User: The target is a DUF2262 domain-containing protein from Flavobacteriales.

Target sequence: MKTKRNKHQVLTKFGEILFEEYEFQNEWIAKIPDDNYEISFIIENKIDWDLIKQIVEELIDKKKNLTEIAESVLIPFYKSIFNNEYQEREGYFELICIEIKKYDGNYENFKCEINLCFAIHSKTNFVMDPYATYSCTFLKEYYNYVLAKVEREI

Starting antibody Fv: VH: QVQLQQSGPEVVKPGASVKMSCKASGYPFTQRYSHWVRQKPGQGLDWIGYISTNGVYMDYDEKFKGKATLTSDTSTSTAYMELSSLRSEDTAVYYCARPERRYKPSYGLAYWGQGTLVTVSS VL: DIVMTQSPDSLAVSLGERVTMNCKSSQSLFYSPDQINLLAWYQQKPGQSPKLLIYWASTRASGVPDRFSGSGSGTDFTLTISSVQAEDVAVYYCQQSLDGATFGGGTKLEIK

In silico complex, binder last:
């Protein structure tokens, strides 16, 4: 017998985004089709879907800027661990997930803590660090995102 | 719960190609790695290679380069393997398998499909 | 290429006995950034798909009974079953994941 997962469609200015509830992971997860990354948030009893829509739209809109900030710190962080020539191996960080860890507020005045998760890859078939996820945690209050944390997790 | 459902058995003649599928359910498919493993009758496990679900990152064991071609379709949560120029010694069960963690290719293979039997006979 | 060698090829034991089987790699599997050994153990019962038992040399996968344990580091690894049960009849494979993934040849466990 097939178990049906709860689903919620969010109509954004970038198109329709389908969130599915994954009980085992305690997360709602949506695939972002054109970029092959996910946006997720923790399952809660009361979900303000209008607020989630606003946060998701802003994250998609700011993705490029946030990933550039993240890369600027992840590259030296990687080098501090591996002491490798990142550039000569044509390394890059691929965004794989944006996790909305905490959020509060309303359409005009929301706060959130988001975690951008990356994998590191090489364009030359060199395996750089396949056993780890790299992440940057940002805090958003009012109009600004502030980088708060950099991590490597296996 | 994660399930990997593989396509049904194939019986083919020498020289043919076969393309088999592995459909994932129960976990998000994005940024997963699909591994493929061969087991000839009465023999052990033989790693073929892996492919990331976005189809960009892959690695093959040397003896399968040119024999196996891995592809992936994110929209259907399905990984594929095509075997070309089949010979009798390619008769085997072919498994797909995936790591427990969705973003790491080298983690232990926690999830396995039921296997696809390919029989190559004249 | 990393070569994985398992021993013995087969063994037969009585119910309740302690069983030890070995896996050797041609290169160290120690991954120094994380201080772990990239070795896994699998069980394959007759007619079934393989099942992950142990990863990182000594960490039991979810749902694996406590009687299964892994040990070793570098190039030498051991799987131990502290008290063999009837349902443990299987072939056991080790696997490295440092560079690609390769399996050992397997150790077949039978009950006398």
């Amino acid at each position: 017998m097939k178990t049906k997962r709860n689903k919620h469609q969010v109509l954004t200015k970038f198109g329709e985004i389908l969130f599915e509830e994954y009980e085992f992971q305690n997360e709602w997860i949506a695939k972002i089709p054109d970029d092959n990354y996910e946006i997720s948030f923790i399952i809660e009893n009361k979900i303000d879907w209008d607020l989630i829509k606003q946060i998701v739209e802003e994250l998609i809109d700011k993705k490029k800027n946030l990933t550039e900030i993240a890369e600027s710190v992840l590259i030296p962080f990687y080098k501090s661990i591996f002491n490798n020539e990142y550039q000569e191996r044509e390394g890059y960080f691929e965004l794989i997930c944006i996790e909305i860890k905490k959020y509060d507020g309303n359409y005009e005045n929301f706060k959130c803590e988001i975690n951008l998760c990356f994998a590191i890859h090489s364009k030359t078939n060199f395996v750089m660090d396949p056993y780890a996820t790299y992440s940057c945690t940002f805090l958003k209050e009012y109009y600004n995102y502030v980088l708060a944390k950099v991590e490597r997790e296996i | 719960q994660v399930q990997l459902q593989q396509s049904g058995p194939e019986v083919v003649k020498p020289g043919a190609s076969v393309k088999m599928s592995c459909k994932a359910s129960g976990y998000p498919f994005t940024q997963r790695y699909s591994h493929w493993v061969r087991q000839k009758p009465g023999q052990g496990l033989d790693w073929i290679g892996y492919i990331s679900t976005n189809g960009v990152y892959m690695d093959y064991d040397e003896k399968f380069k040119g024999k196996a071609t891995l592809t992936s379709d994110t929209s259907t949560s399905t990984a594929y393997m095509e075997l070309s120029s089949l010979r009798s010694e390619d008769t085997a069960v072919y498994y797909c398998a995936r790591p427990e963690r969705r973003y790491k290719p080298s983690y232990g293979l926690a999830y396995w499909g039921q296997g696809t039997l390919v029989t190559v006979s004249s | 290429d990393i070569v994985m060698t398992q021993s013995p090829d087969s063994l037969a034991v009585s119910l309740g006995e302690r069983v030890t089987m070995n896996c050797k790699s041609s290169q160290s599997l120690f991954y120094s950034p994380d201080q772990i050994n990239l070795l896994a153990w699998y069980q394959q019962k007759p007619g079934q798909s393989p099942k992950l038992l142990i990863y990182w040399a000594s960490t039991r996968a979810s749902g694996v009974p406590d009687r299964f344990s892994g040990s070793g580091s570098g190039t030498d690894f051991t799987l131990t079953i502290s008290s063999v049960q009837a349902e443990d009849v299987a072939v056991y494979y080790c696997q490295q994941s440092l560079d690609g993934a390769t399996f050992g040849g397997g150790t077949k466990l039978e009950i006398k």

Advisor: Every structure and outcome here is computed, and none rests on a binding measurement.

User: Numbering each chain sequentially, what does HC P28->G/HC K104->S/LC L38->D do?

Advisor: It brings a large predicted loss, with no reliable pose. In the parent sequence, HC P28 rests on target Y22, HC K104 hydrogen-bonds to the target I154 backbone, and LC L38 lies against target Y131. Shortening side chains and putting a charge beside that ring could each hurt.

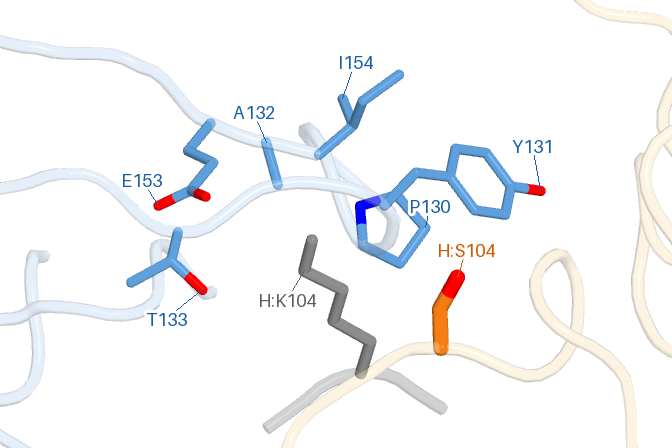
HC K104->S overlaid on the earlier pose near target Y131 and I154, with the old side chain gray, the new orange and target residues blue. The close-ups each come from a single predicted structure, whose polar contacts are dashed; only those that persist from model to model count as bonds in the text.

User: What about LC Y31->T/LC P33->Q?

Advisor: This mutant scores below the parent sequence. LC Q33 keeps proline's contact with target F82 and adds I81, but LC T31 loses tyrosine's hydrogen bond to target D129 and its packing against Y131. Threonine is probably too short to reach them.

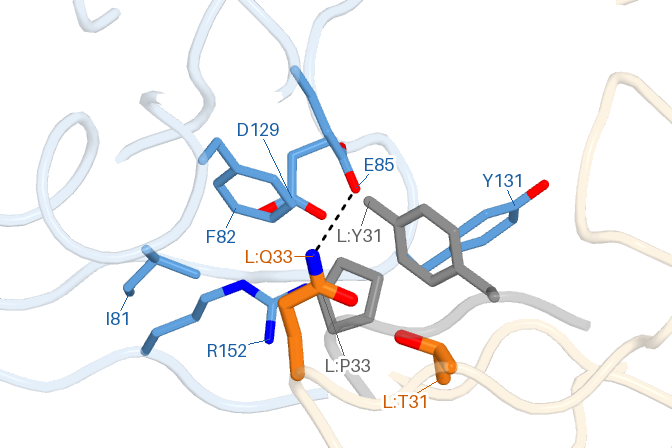
LC Y31->T/LC P33->Q with target I81, F82, D129 and Y131.

User: And HC Q31->Y/HC S34->T?

Advisor: The pair is predicted to be damaging. Neither original CDR-H1 residue holds the target steadily, and the mutant has no dependable pose, so contacts leave the loss unexplained.

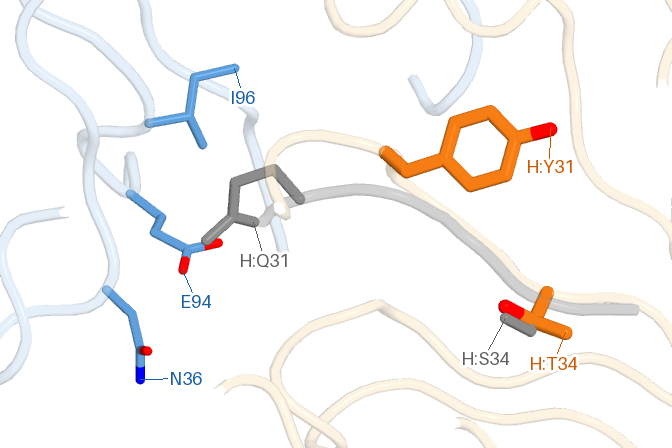
HC Q31->Y/HC S34->T overlaid on the earlier pose, near target N36, E94 and I96.

User: How does HC P28->I/HC V56->R/HC S106->L fare?

Advisor: It gives a predicted gain and becomes the parent sequence. In CDR-H3, HC L106 covers target P130 as well as Y131, where serine met only Y131, and a larger nonpolar side chain plausibly suits those rings. HC I28 loses the contact with target Y22, while HC R56 grazes target N36. The credit cannot be divided among them.

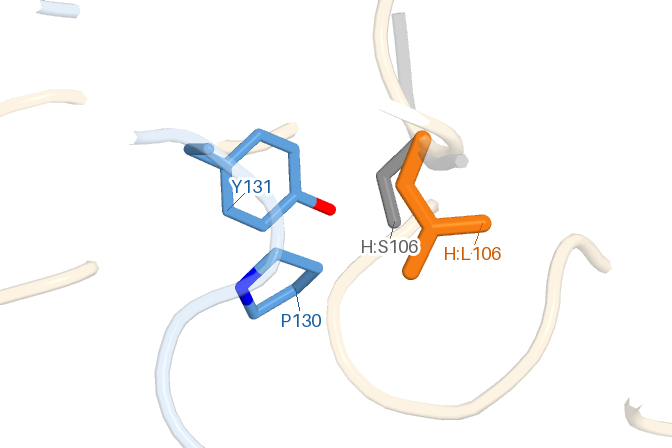
HC S106->L beside target P130 and Y131.

User: What happens with HC P105->A/HC Y107->F?

Advisor: A large loss is predicted. HC A105 meets target Y131 instead of P130, and HC F107 gives up tyrosine's contact with Y131. HC R32 also lets go of target N36, E94 and I96. Removing the rigid proline may reshape CDR-H3.

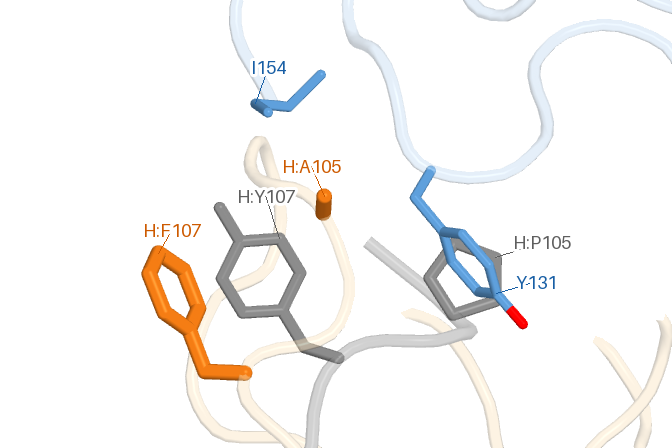
HC P105->A/HC Y107->F near target Y131 and I154, with the old binder overlaid on the new pose.

User: And HC G26->A/HC Y57->S?

Advisor: That scores far below the parent sequence, and the pose moves. HC Y57 in CDR-H2 hydrogen-bonds to target Y92 and lies against Y92, E94 and H121, whereas serine only brushes H121. HC A26 gains a backbone hydrogen bond to target R5, apparently too little to offset the missing ring.

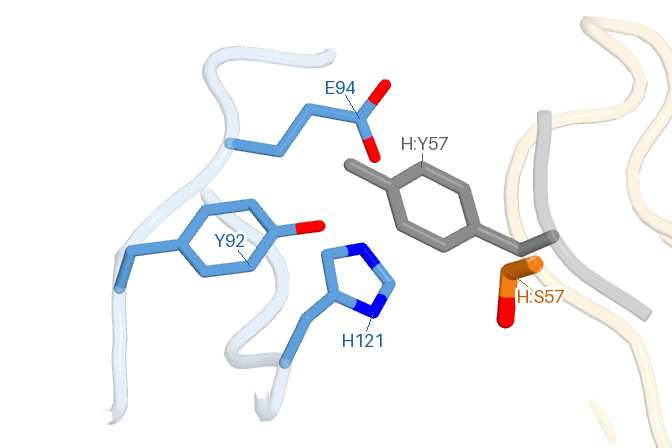
HC Y57->S with target Y92, E94 and H121.

User: What does HC Y107->R/LC L98->F do?

Advisor: It is predicted to be severely damaging, leaving no credible pose. Both original residues touch target Y131, LC L98 only faintly. Added charge or bulk could disturb that neighborhood.

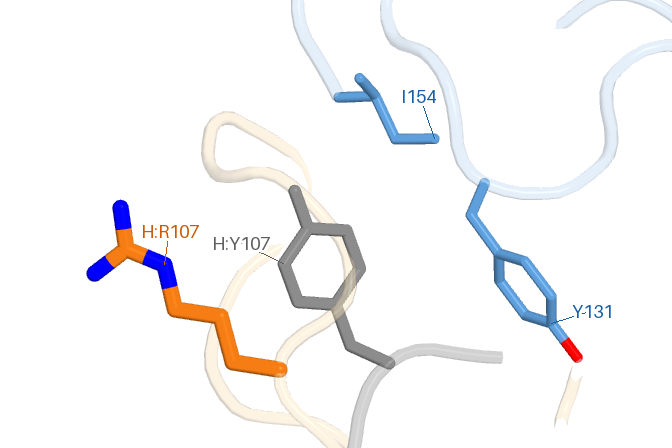
HC Y107->R near target Y131 and I154.

User: How about HC Y107->L/LC S32->D?

Advisor: This is predicted to be advantageous, and both changes carry forward. Neither new residue contacts the target steadily, so tyrosine's contact with target Y131 is dispensable. The benefit may be indirect: HC R56 now forms a salt bridge with target E94, HC Y57 hydrogen-bonds to E94, and HC Y33 meets target V127, while HC R32 loses its contacts.

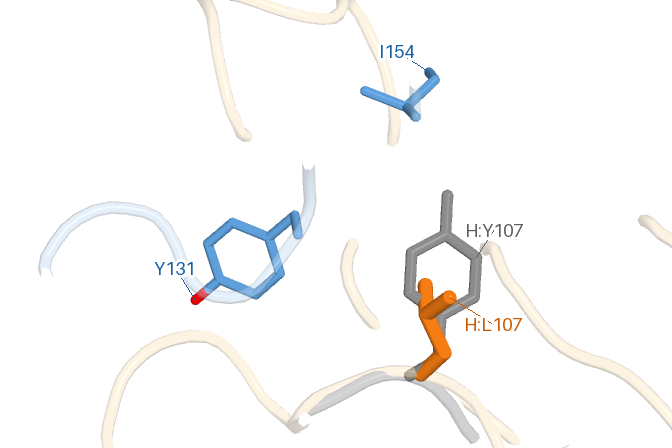
HC Y107->L near target Y131 and I154.

User: What comes of HC K104->W/LC Y31->M/LC L98->K?

Advisor: The result is a large predicted loss. HC K104 runs along target Y131, A132, T133 and I154 and hydrogen-bonds to the I154 backbone; tryptophan retains only Y131 and A132. LC M31 still touches target Y131, but LC K98 loses the backbone hydrogen bond to it. The target's C-terminal end may prefer a slender, positively charged partner.

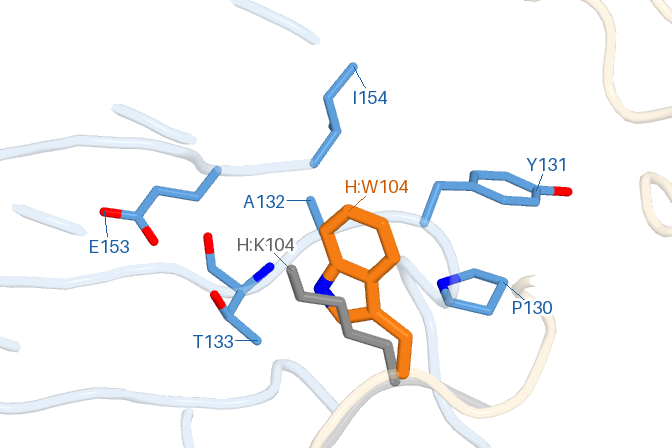
HC K104->W among target Y131, A132, T133 and I154.

User: And HC Q31->Y/HC P105->V?

Advisor: This mutant scores far below the parent sequence and has no trustworthy pose. It replaces HC Q31, now hydrogen-bonded to the target N36 backbone, and HC P105, which sits against target V127 and P130. Both positions also figure in earlier losses, so either could be responsible.

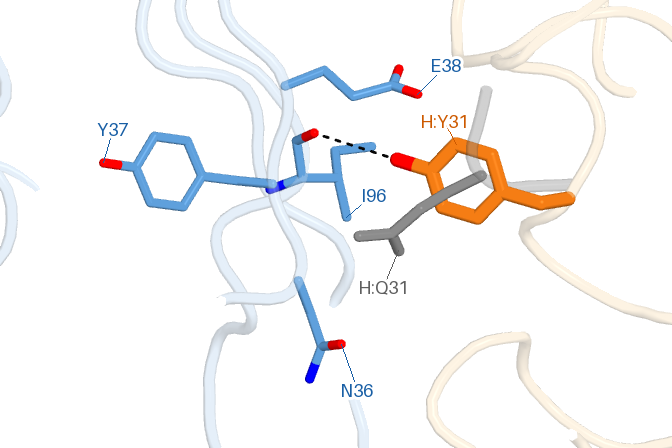
HC Q31->Y near target N36, E38 and I96.

User: What about HC Y103->F/LC L98->F?

Advisor: The pair is predicted to be tolerated, with no clear gain, so the parent sequence stays. HC F103 loses the hydrogen bond to target E38 but still lies against I96 and C97, suggesting that the ring matters more than the hydroxyl. LC F98 loses its backbone bond to target Y131, while LC Y31 gains a bond to target D129. Tolerance of LC F98 here points toward HC R107 as the earlier problem, although the parent sequence differed.

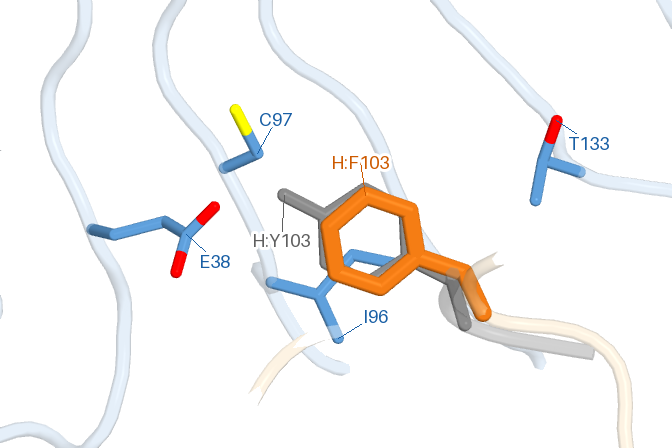
HC Y103->F with target E38, I96 and C97.

User: How does HC R102->I/HC P105->F/HC L106->V fare?

Advisor: A large predicted loss follows, without a reliable pose. Isoleucine cannot form the salt bridge that HC R102 makes with target E27. The other changes may upset the fit of HC P105 and HC L106 around target P130, including the backbone hydrogen bond between HC L106 and P130.

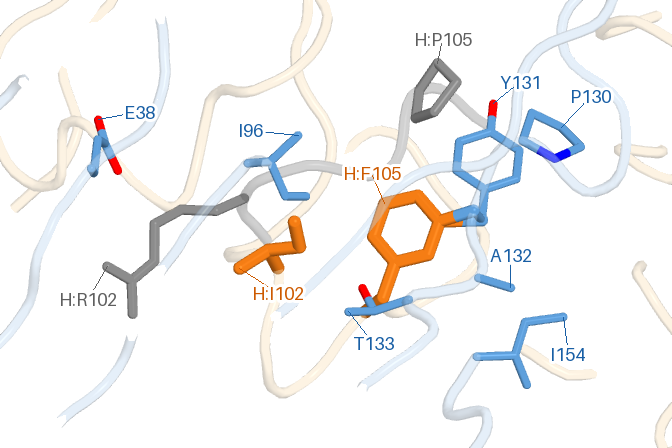
HC R102->I/HC P105->F near target E38, I96, P130 and Y131.

User: And HC E100->I/HC L107->S?

Advisor: It scores above the parent sequence and replaces it. Neither CDR-H3 position has a steady target contact before or after. HC K104 gains a hydrogen bond to the target E153 backbone, while HC R101 loses its bond to target I154. Removing a negative charge may suit this acidic target, but contacts alone do not explain the gain.

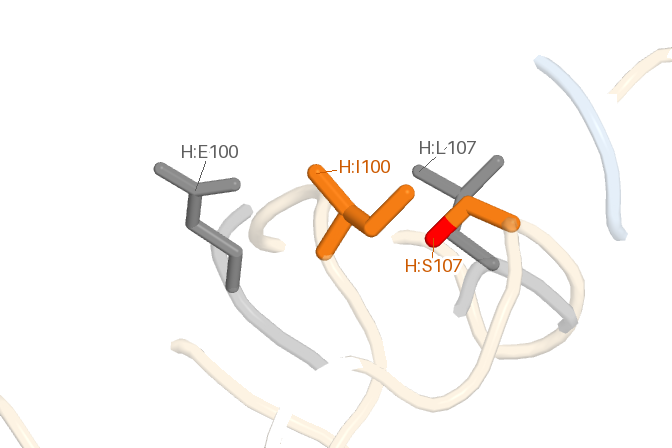
HC E100->I/HC L107->S, with no target residue close enough to draw.

User: What does HC Q31->L/LC A101->P do?

Advisor: It scores about level with the parent sequence, which is retained. Leucine loses glutamine's hydrogen bonds to target Q25 and E38, and LC position 101 stays clear of the target. New contacts with target V127 and I154 may offset these and other losses.

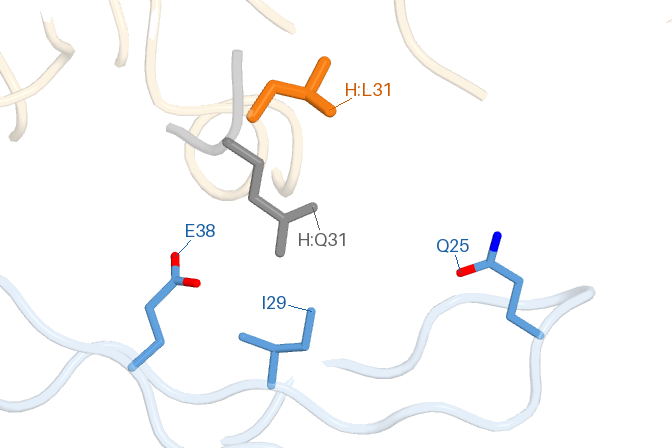
HC Q31->L near target Q25, I29 and E38.

User: What about HC I28->P/HC T30->N/HC L106->F?

Advisor: That is a predicted loss. HC P28 keeps target Y22 but swaps F24 for R5, and HC N30 trades contact with target K31 for hydrogen bonds to Y22 and E38. HC F106 preserves leucine's contacts. However, HC Q31 loses its hydrogen bonds and HC R102 its salt bridge to target E99, so rearrangement around CDR-H1 may be the cost.

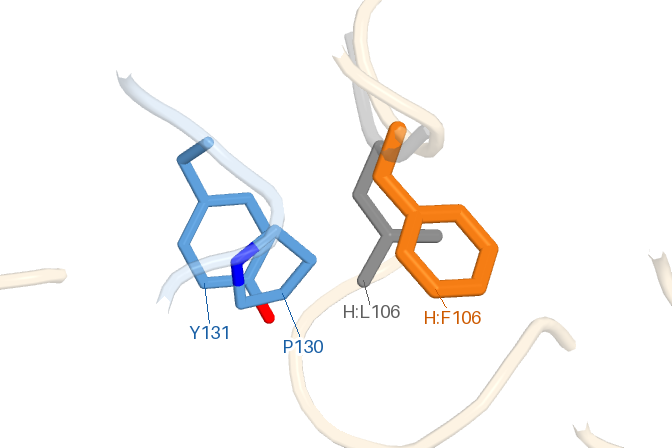
HC L106->F beside target P130 and Y131.

User: Which design is best overall?

Advisor: The one carrying HC P28->I/HC V56->R/HC E100->I/HC S106->L/HC Y107->S/LC S32->D. It scores far above the start, with a confidently predicted interface.

Its sequence: VH: QVQLQQSGPEVVKPGASVKMSCKASGYIFTQRYSHWVRQKPGQGLDWIGYISTNGRYMDYDEKFKGKATLTSDTSTSTAYMELSSLRSEDTAVYYCARPIRRYKPLSGLAYWGQGTLVTVSS VL: DIVMTQSPDSLAVSLGERVTMNCKSSQSLFYDPDQINLLAWYQQKPGQSPKLLIYWASTRASGVPDRFSGSGSGTDFTLTISSVQAEDVAVYYCQQSLDGATFGGGTKLEIK

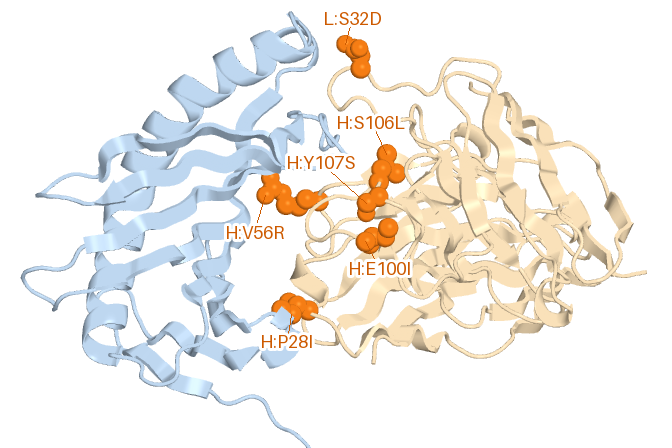
The final complex, with the target pale blue, the binder pale orange and side chains that differ from the start as orange spheres.

User: What does this target want from a binder?

Advisor: The predictions favor enclosing the target's P130 and Y131 loop with proline at HC 105, a sizable nonpolar residue at HC 106, and LC Y31 and LC L38. Beside it, they favor lysine at HC 104 reaching the backbone of target E153 and I154, with LC W56 against I154 and LC D34 paired with target R152.

Along the target's strands, the favored designs have HC R102 facing E27 and E99, HC R56 facing E94, HC Y57 against Y92, E94 and H121, and an aromatic ring at HC 103 against I96. Away from direct contact, they favor HC I100 together with HC S107.

The predictions disfavor replacing HC P105 or HC K104, shrinking HC Y57 or LC Y31, and introducing tyrosine at HC 31 or arginine at HC 107. Each was tried alongside other changes, so its individual effect remains an inference.